# Mutating a nanobody against a Vibrio Hpt domain

The nanobody in this study covered a largely helical surface of an Hpt domain-containing protein from Vibrio. The surface combined hydrophobic leucine and valine side chains with threonines, histidines and several acidic residues.

Target sequence: PADMQHHMATVYLETMTEDLEALKAHLHEPKHLLQTVHKIKGGLAQIGLERIHQSALLTEQLGRSDSPLYQTALERLITDLELSVNDVHHWVTQHT

Starting nanobody sequence: QVQLQESGGGLVQAGGSLRLSCAASERTSSFSRVGWFRQGPGKEREFAAAIIGNGGYTYYADSVKGRFTISRDNDKNTVYLQMNSLKPDDTAVYYCAAPRPRRGGYLGRAESYDYWGQGTQVTVSS

Predicted structure:
């Protein structure tokens, strides 16, 4: 229902903007970001952003396996998260 | 528990500008979202503006859109409300407010905020 959607949207904005800043600030040290990626993955599952949740899950797996693809996956995840935060922001603007 | 203090209120002529400040006693996750509300004489408290996150996603009531700008200085734990093109109808006590972590809810409803400042008076004369 609408009240739950507002709750989830504003919580997403409050928490995801902080996590996204942490990813961007420490992208040069990606191994230090595994806890942040794990937290982001959990938040995406709760709000039901399935495609981005799968991207976060893959990113986490790549980081845990020390894959050379981890950095690229992180950068793609950051882009997806930025777009999602902008989409949720737009929705909240229409439903304050 | 966070304490909020507004400042910058005063008397100004219509068409003028004021900048309000909302300072937090400490950096906390509760300061990630800050809202400004106002209460005019004989009126109920109403939403003016809100900001979420360090990157600054902003929201405005229709009555102030284009005239008010909310911003933040994360190093100072301070949020600002720049008020331009002020009108007599903007006369009110202005309050800043912040929620408990993960409070959520409608940004324009006072019930979505748990910590409130004491208020600062803005008076716009014709």

All structures and binding effects described here were computed, and none was measured in an experiment. Residues are numbered sequentially along each chain, not by an antibody scheme. Each step introduced mutations into the best nanobody so far, called the parent sequence, and the variant was compared with that parent.

## Step 1: Leu107→Tyr

Leu107, in CDR3, lay against Thr10 and Val92 of the target. Its replacement by tyrosine was predicted to impair binding severely, and the parent was retained. The variant could not be placed reliably on the target, perhaps because the site had too little room for a phenol ring.

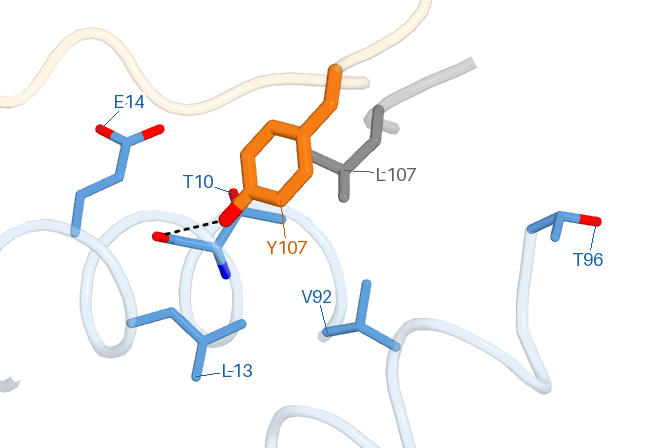
Leu107→Tyr, with the old side chain in gray, the new one in orange and target residues, including Thr10 and Val92, in blue. The close-ups each come from a single predicted structure, whose polar contacts are dashed; the text goes by what most predictions agree on, which may be fewer bonds.

## Step 2: Tyr57→Ser and Gly108→Asp

In CDR2, Tyr57 touched target Thr17, Val85 and His89 and hydrogen-bonded to Asn86. Gly108, in CDR3, shared a backbone hydrogen bond with target Thr96. Predicted affinity decreased sharply, and both mutations were dropped. No dependable complex emerged, and either lost packing at 57 or added bulk and charge at 108 could have been responsible.

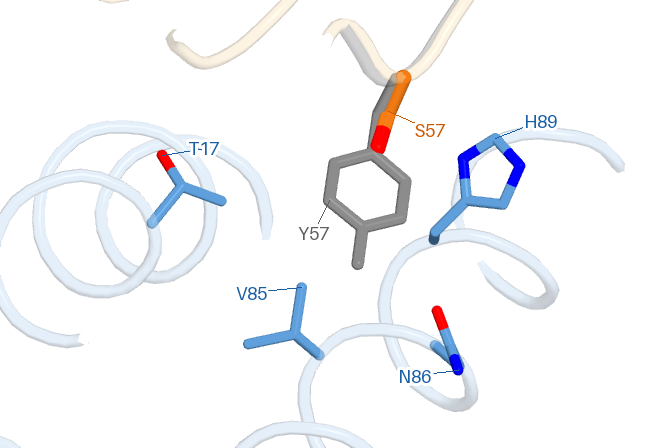
Tyr57→Ser overlaid on the parent's pose, with target Thr17, Val85, Asn86 and His89.

## Step 3: Gly53→Ser and Tyr59→Glu

Within CDR2, Gly53 only grazed target Thr17, whereas Tyr59 hydrogen-bonded to target His89 and rested against His89, Val92, Thr93 and Thr96. The pair was predicted to be strongly deleterious and was discarded. The binding mode became uncertain. Losing the well-packed ring was a plausible cause, although its effect was not isolated.

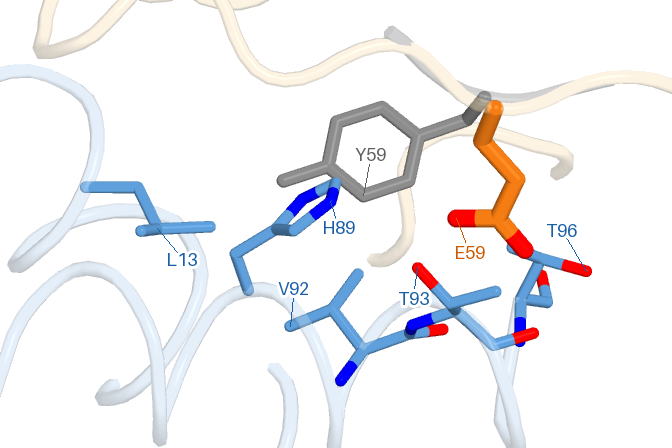
Tyr59→Glu overlaid on the parent's pose, with target His89, Val92, Thr93 and Thr96.

## Step 4: Arg33→Asn and Gly105→Ser

Arg33, in CDR1, formed a salt bridge with target Glu14, and the backbone of Gly105, in CDR3, hydrogen-bonded to target Thr10. Mutating both greatly decreased predicted affinity, so the parent stood. No reliable orientation was found. Asparagine could not supply the salt bridge, and serine may have crowded the loop's close approach.

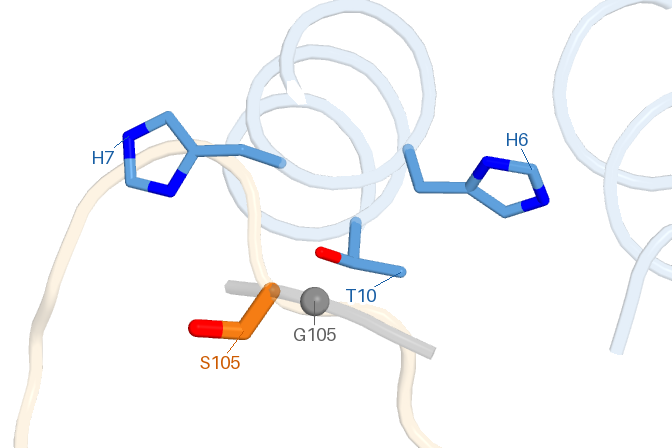
Gly105→Ser overlaid on the parent's pose, with target His6, His7 and Thr10.

## Step 5: Gly56→Pro and Tyr106→Arg

Gly56, in CDR2, made no lasting contact, while Tyr106, in CDR3, hydrogen-bonded to target Asp3 and His6 and also touched Thr96. Together the mutations were predicted to improve binding, and the variant became the parent sequence.

Arg106 lay along target His6 and Thr96 and hydrogen-bonded to the backbone of His95 and Thr96, while nanobody Tyr59 lost contact with Thr96. Pro56 stayed clear of the target. Arginine is well suited to donating hydrogen bonds to exposed carbonyls, and proline may have stiffened CDR2, so either could have contributed.

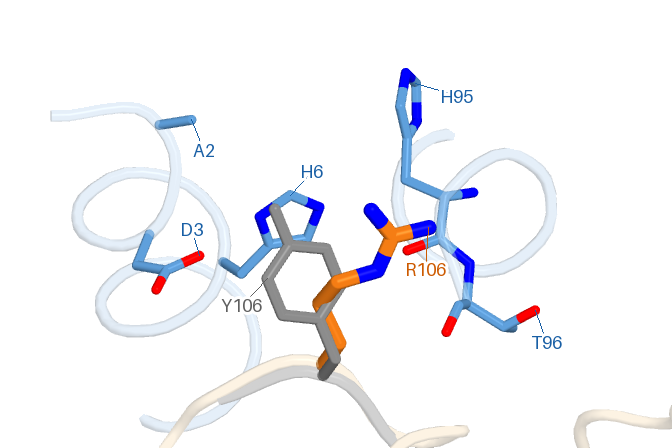
Tyr106→Arg with target Asp3, His6, His95 and Thr96.

## Step 6: Gly104→Leu

Gly104, in CDR3, made only glancing contact with target His7, Thr10 and Val11. Leucine here was predicted to be highly deleterious and was not kept. It reached target Asp3 and His7, and some contacts formed elsewhere, but nanobody Arg103, Gly105 and Arg106 lost hydrogen bonds to target His7, Thr10 and Thr96, respectively. The added side chain probably displaced the loop.

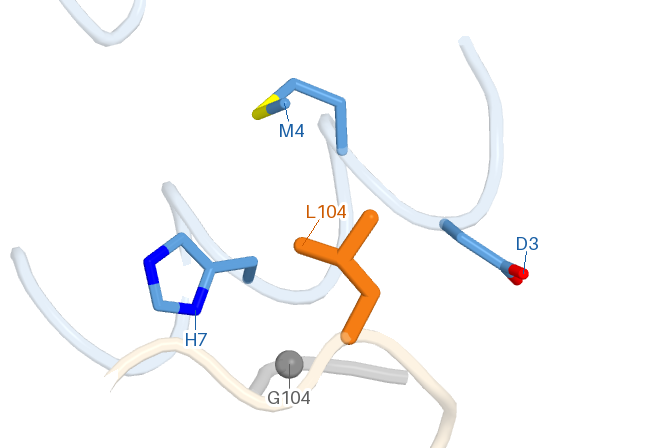
Gly104→Leu, with the parent overlaid on the variant's pose, near target Asp3, Met4 and His7.

## Step 7: Tyr57→Leu and Asp114→Lys

Tyr57 still contacted target Thr17, Val85, Asn86 and His89, while Asp114, in CDR3, had no regular partner on the target. Predicted affinity increased, and both mutations were carried forward.

Leu57 gave up the hydrogen bond to target Asn86 but kept the other contacts and added Leu13. The backbone hydrogen bond to target His7 passed from nanobody Arg103 to Gly104. Leucine may have fitted this partly hydrophobic patch better, although Lys114, without touching the acidic target, could have helped through its charge.

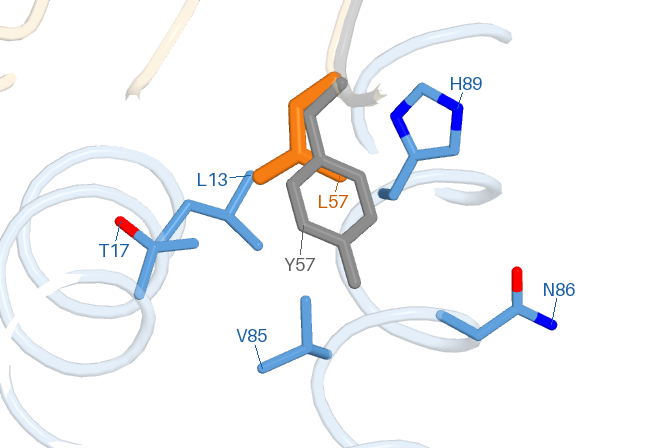
Tyr57→Leu with target Leu13, Thr17, Val85, Asn86 and His89.

## Step 8: Ser32→Arg and Ile52→Pro

Ser32, in CDR1, brushed target Glu14 and Glu18, and Ile52, in CDR2, sat against target Leu13 and Glu14. The double mutation was predicted to impair binding greatly and was rejected. The model gave no trustworthy arrangement. Proline may have distorted CDR2 while removing hydrophobic contact, but crowding by arginine was also possible.

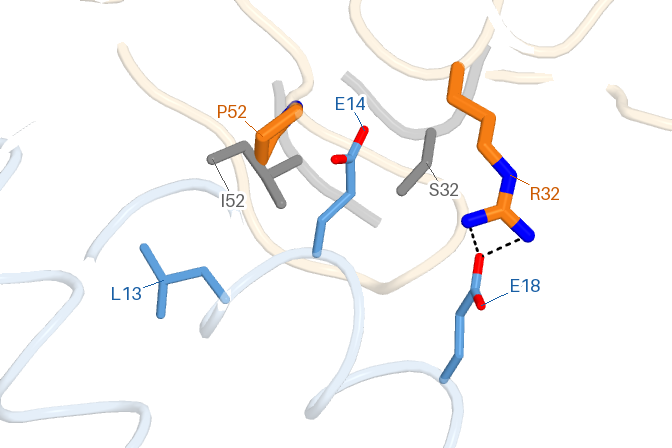
Ile52→Pro and Ser32→Arg with target Leu13, Glu14 and Glu18.

## Step 9: Gly108→Asn

In the current parent, Gly108 touched target Thr96 only lightly. With asparagine, predicted affinity decreased, and glycine was retained. Asn108 settled against Thr96 and the nanobody's Thr58 backbone bonded to target His89, but Tyr59 lost its hold on target His89 and Val92. The new contacts apparently came at the expense of more valuable ones.

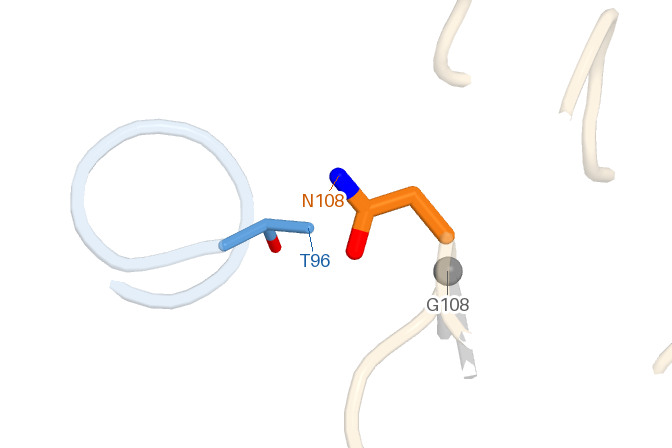
Gly108→Asn beside target Thr96.

## Step 10: Gly55→Leu

The backbone of Gly55, in CDR2, had originally hydrogen-bonded to target Glu21 but by now had no persistent contact. Leucine was predicted to be beneficial and joined the parent sequence. It rested on target Thr17 and left the other contacts unchanged, suggesting that it buried additional surface where there was room to spare.

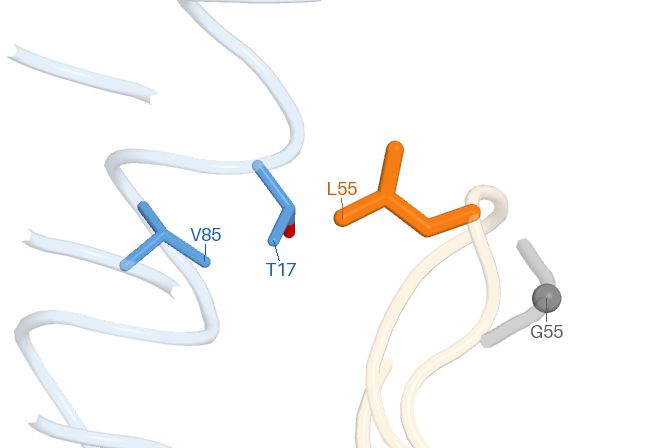
Gly55→Leu with target Thr17 and Val85.

## Step 11: Leu57→Ile and Gly108→Asn

Leu57 lay among target Leu13, Thr17, Val85 and His89, and Gly108 skimmed target Thr96. A large decrease in predicted affinity followed, and neither mutation was kept. Ile57 no longer reached Thr17 or Val85, and nanobody Tyr59 again lost target His89 and Val92. Since Asn108 alone had cost less in the previous parent, isoleucine's branching near the backbone probably added to the penalty.

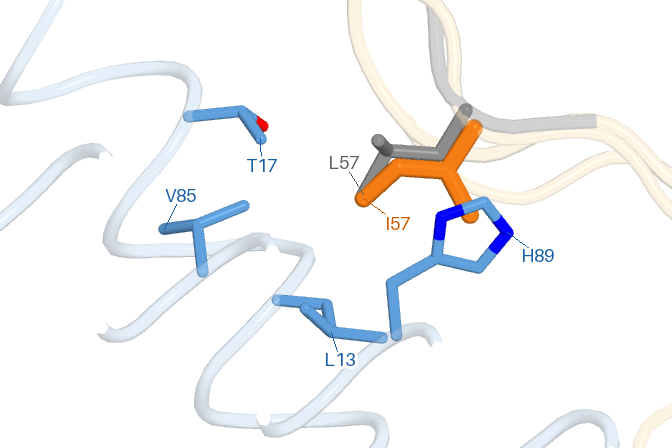
Leu57→Ile with target Leu13, Thr17, Val85 and His89.

## Step 12: Tyr59→Phe and Gly108→Thr

Tyr59 hydrogen-bonded to target His89 and also touched Val92 and Thr93, while Gly108 lay just within reach of target Thr96. These mutations were predicted to impair binding, leaving the parent unchanged.

Phe59 kept contact with His89 and Val92 but lost Thr93 and, lacking a hydroxyl, the hydrogen bond. Thr108 met target Thr96, which nanobody Arg106 released while gaining a salt bridge to target Asp3. Either disturbance could have explained the result.

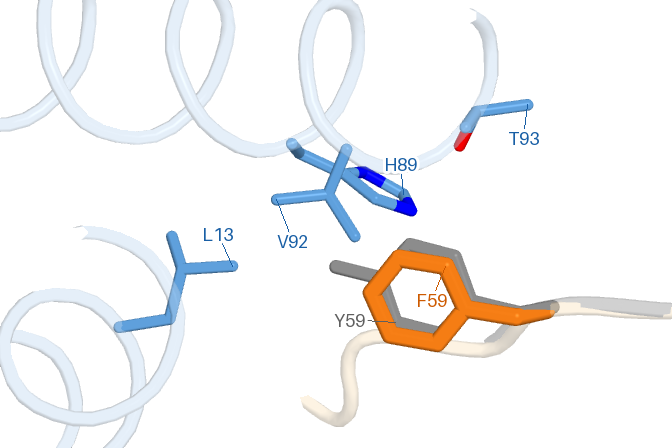
Tyr59→Phe with target Leu13, His89, Val92 and Thr93.

## Step 13: Tyr59→Leu

Tyr59, with its contacts to target His89, Val92 and Thr93, was next mutated alone. Predicted affinity decreased steeply, and tyrosine stayed. Leu59 touched target Thr93 and Thr96 but neither His89 nor Val92. Hydrophobicity alone seemed insufficient at a site where tyrosine offered reach, a flat ring and a hydroxyl.

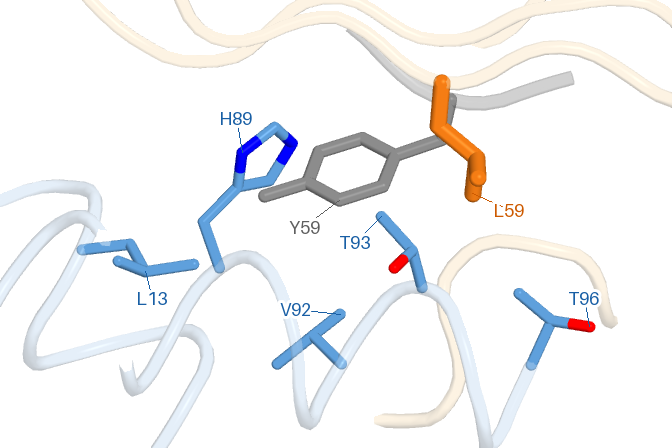
Tyr59→Leu with target His89, Val92, Thr93 and Thr96.

## Step 14: Leu57→Phe and Gly104→Leu

Leu57 occupied the patch around target Leu13 and Val85, and the Gly104 backbone hydrogen-bonded to target His7. The combination was predicted to be strongly deleterious and was set aside.

Phe57 kept the same partners, while Leu104 exchanged the hydrogen bond for contact with target Thr10. The nanobody shifted, losing the packing of Arg33 against target Glu14 and of Ile52 against Leu13, along with the bond from Asn54 to target Glu21. Leu104 had already been costly alone, so phenylalanine's effect remained unclear.

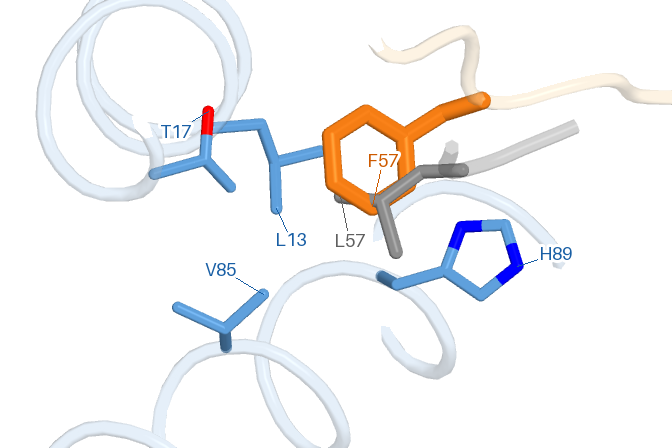
Leu57→Phe with target Leu13, Thr17, Val85 and His89.

## Step 15: Leu57→Phe and Tyr59→Asp

Leu57 and Tyr59 both touched target His89 and between them covered Leu13, Val85 and Val92. Replacing them was predicted to impair binding severely, and the parent was kept. No convincing complex was obtained. A short, charged aspartate probably suited the tyrosine site poorly, although phenylalanine may have contributed.

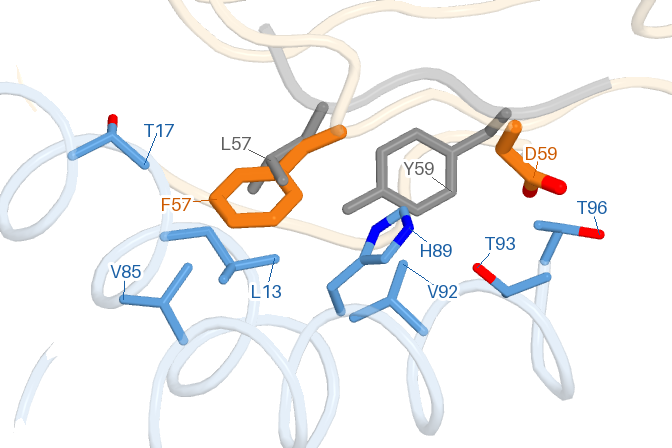
Leu57→Phe and Tyr59→Asp overlaid on the parent's pose, with target Leu13, Val85, His89 and Val92.

## Step 16: Pro99→Gly

Pro99, in CDR3, had only marginal contact with target Glu14. Glycine decreased predicted affinity and was not adopted. It made no stable contact itself, although nanobody Ser32 and Arg102 gained hydrogen bonds to Glu14. The contacts did not explain the result, and greater loop flexibility was one possible cause.

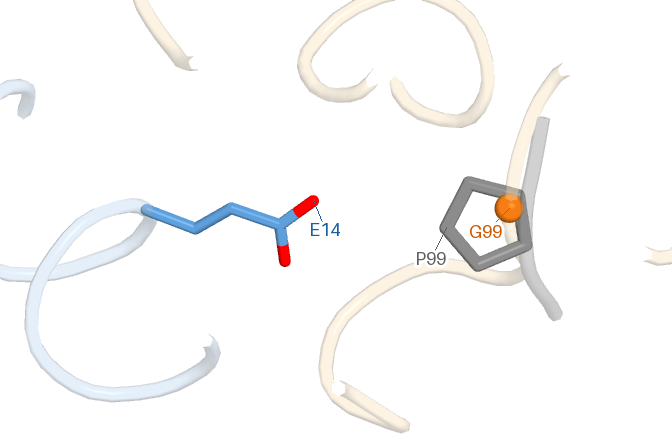
Pro99→Gly near target Glu14.

## Step 17: Tyr59→Arg

Arginine replaced the Tyr59 ring that lay against target His89, Val92 and Thr93. The mutation was predicted to be highly deleterious and was discarded. Of those partners, Arg59 retained only Thr93. As with leucine, a new bond from the nanobody's Thr58 backbone to target His89 apparently could not compensate for losing the tyrosine.

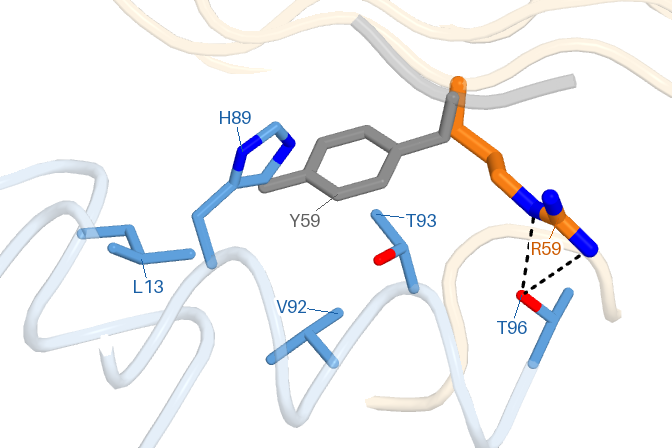
Tyr59→Arg with target His89, Val92, Thr93 and Thr96.

## The final design

The best design carried Gly55→Leu, Gly56→Pro, Tyr57→Leu, Tyr106→Arg and Asp114→Lys. Its predicted binding was far better than that of the starting nanobody, and its interface was modelled with confidence.

Final nanobody sequence: QVQLQESGGGLVQAGGSLRLSCAASERTSSFSRVGWFRQGPGKEREFAAAIIGNLPLTYYADSVKGRFTISRDNDKNTVYLQMNSLKPDDTAVYYCAAPRPRRGGRLGRAESYKYWGQGTQVTVSS

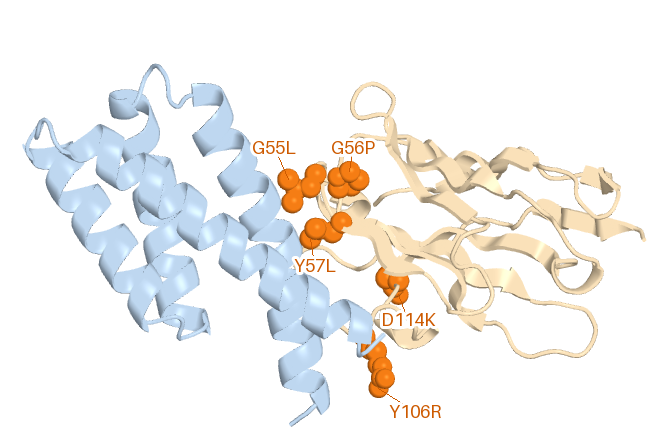
The final complex, with the target in pale blue, the nanobody in pale orange and side chains that differ from the start as orange spheres.

## What the predictions favored

In CDR2, the predictions favored tyrosine at 59, hydrogen-bonded to target His89 and lying against Val92 and Thr93. Every variant that replaced it fared worse. They also favored leucine at 55, against target Thr17, the only gain traced to a single mutation. Leucine at 57, beside target Leu13 and Val85, and arginine at 106, reaching the backbone of target His95 and Thr96, were each favored as part of a pair.

The rest of the modelled interface drew on a positive charge at 33 for target Glu14, a hydrogen-bonding asparagine at 54 for target Glu21, and aliphatic side chains at 52 and 107. Of these, only Leu107 was mutated alone, and Asn54 was never varied.

The predictions argued against adding side chains at Gly104 or Gly108, enlarging Leu107 to tyrosine or replacing Pro99 with glycine. Less directly, they disfavored isoleucine at 57 and serine at 105. On this surface, added bulk was predicted to help where it left the existing packing and backbone hydrogen bonds intact.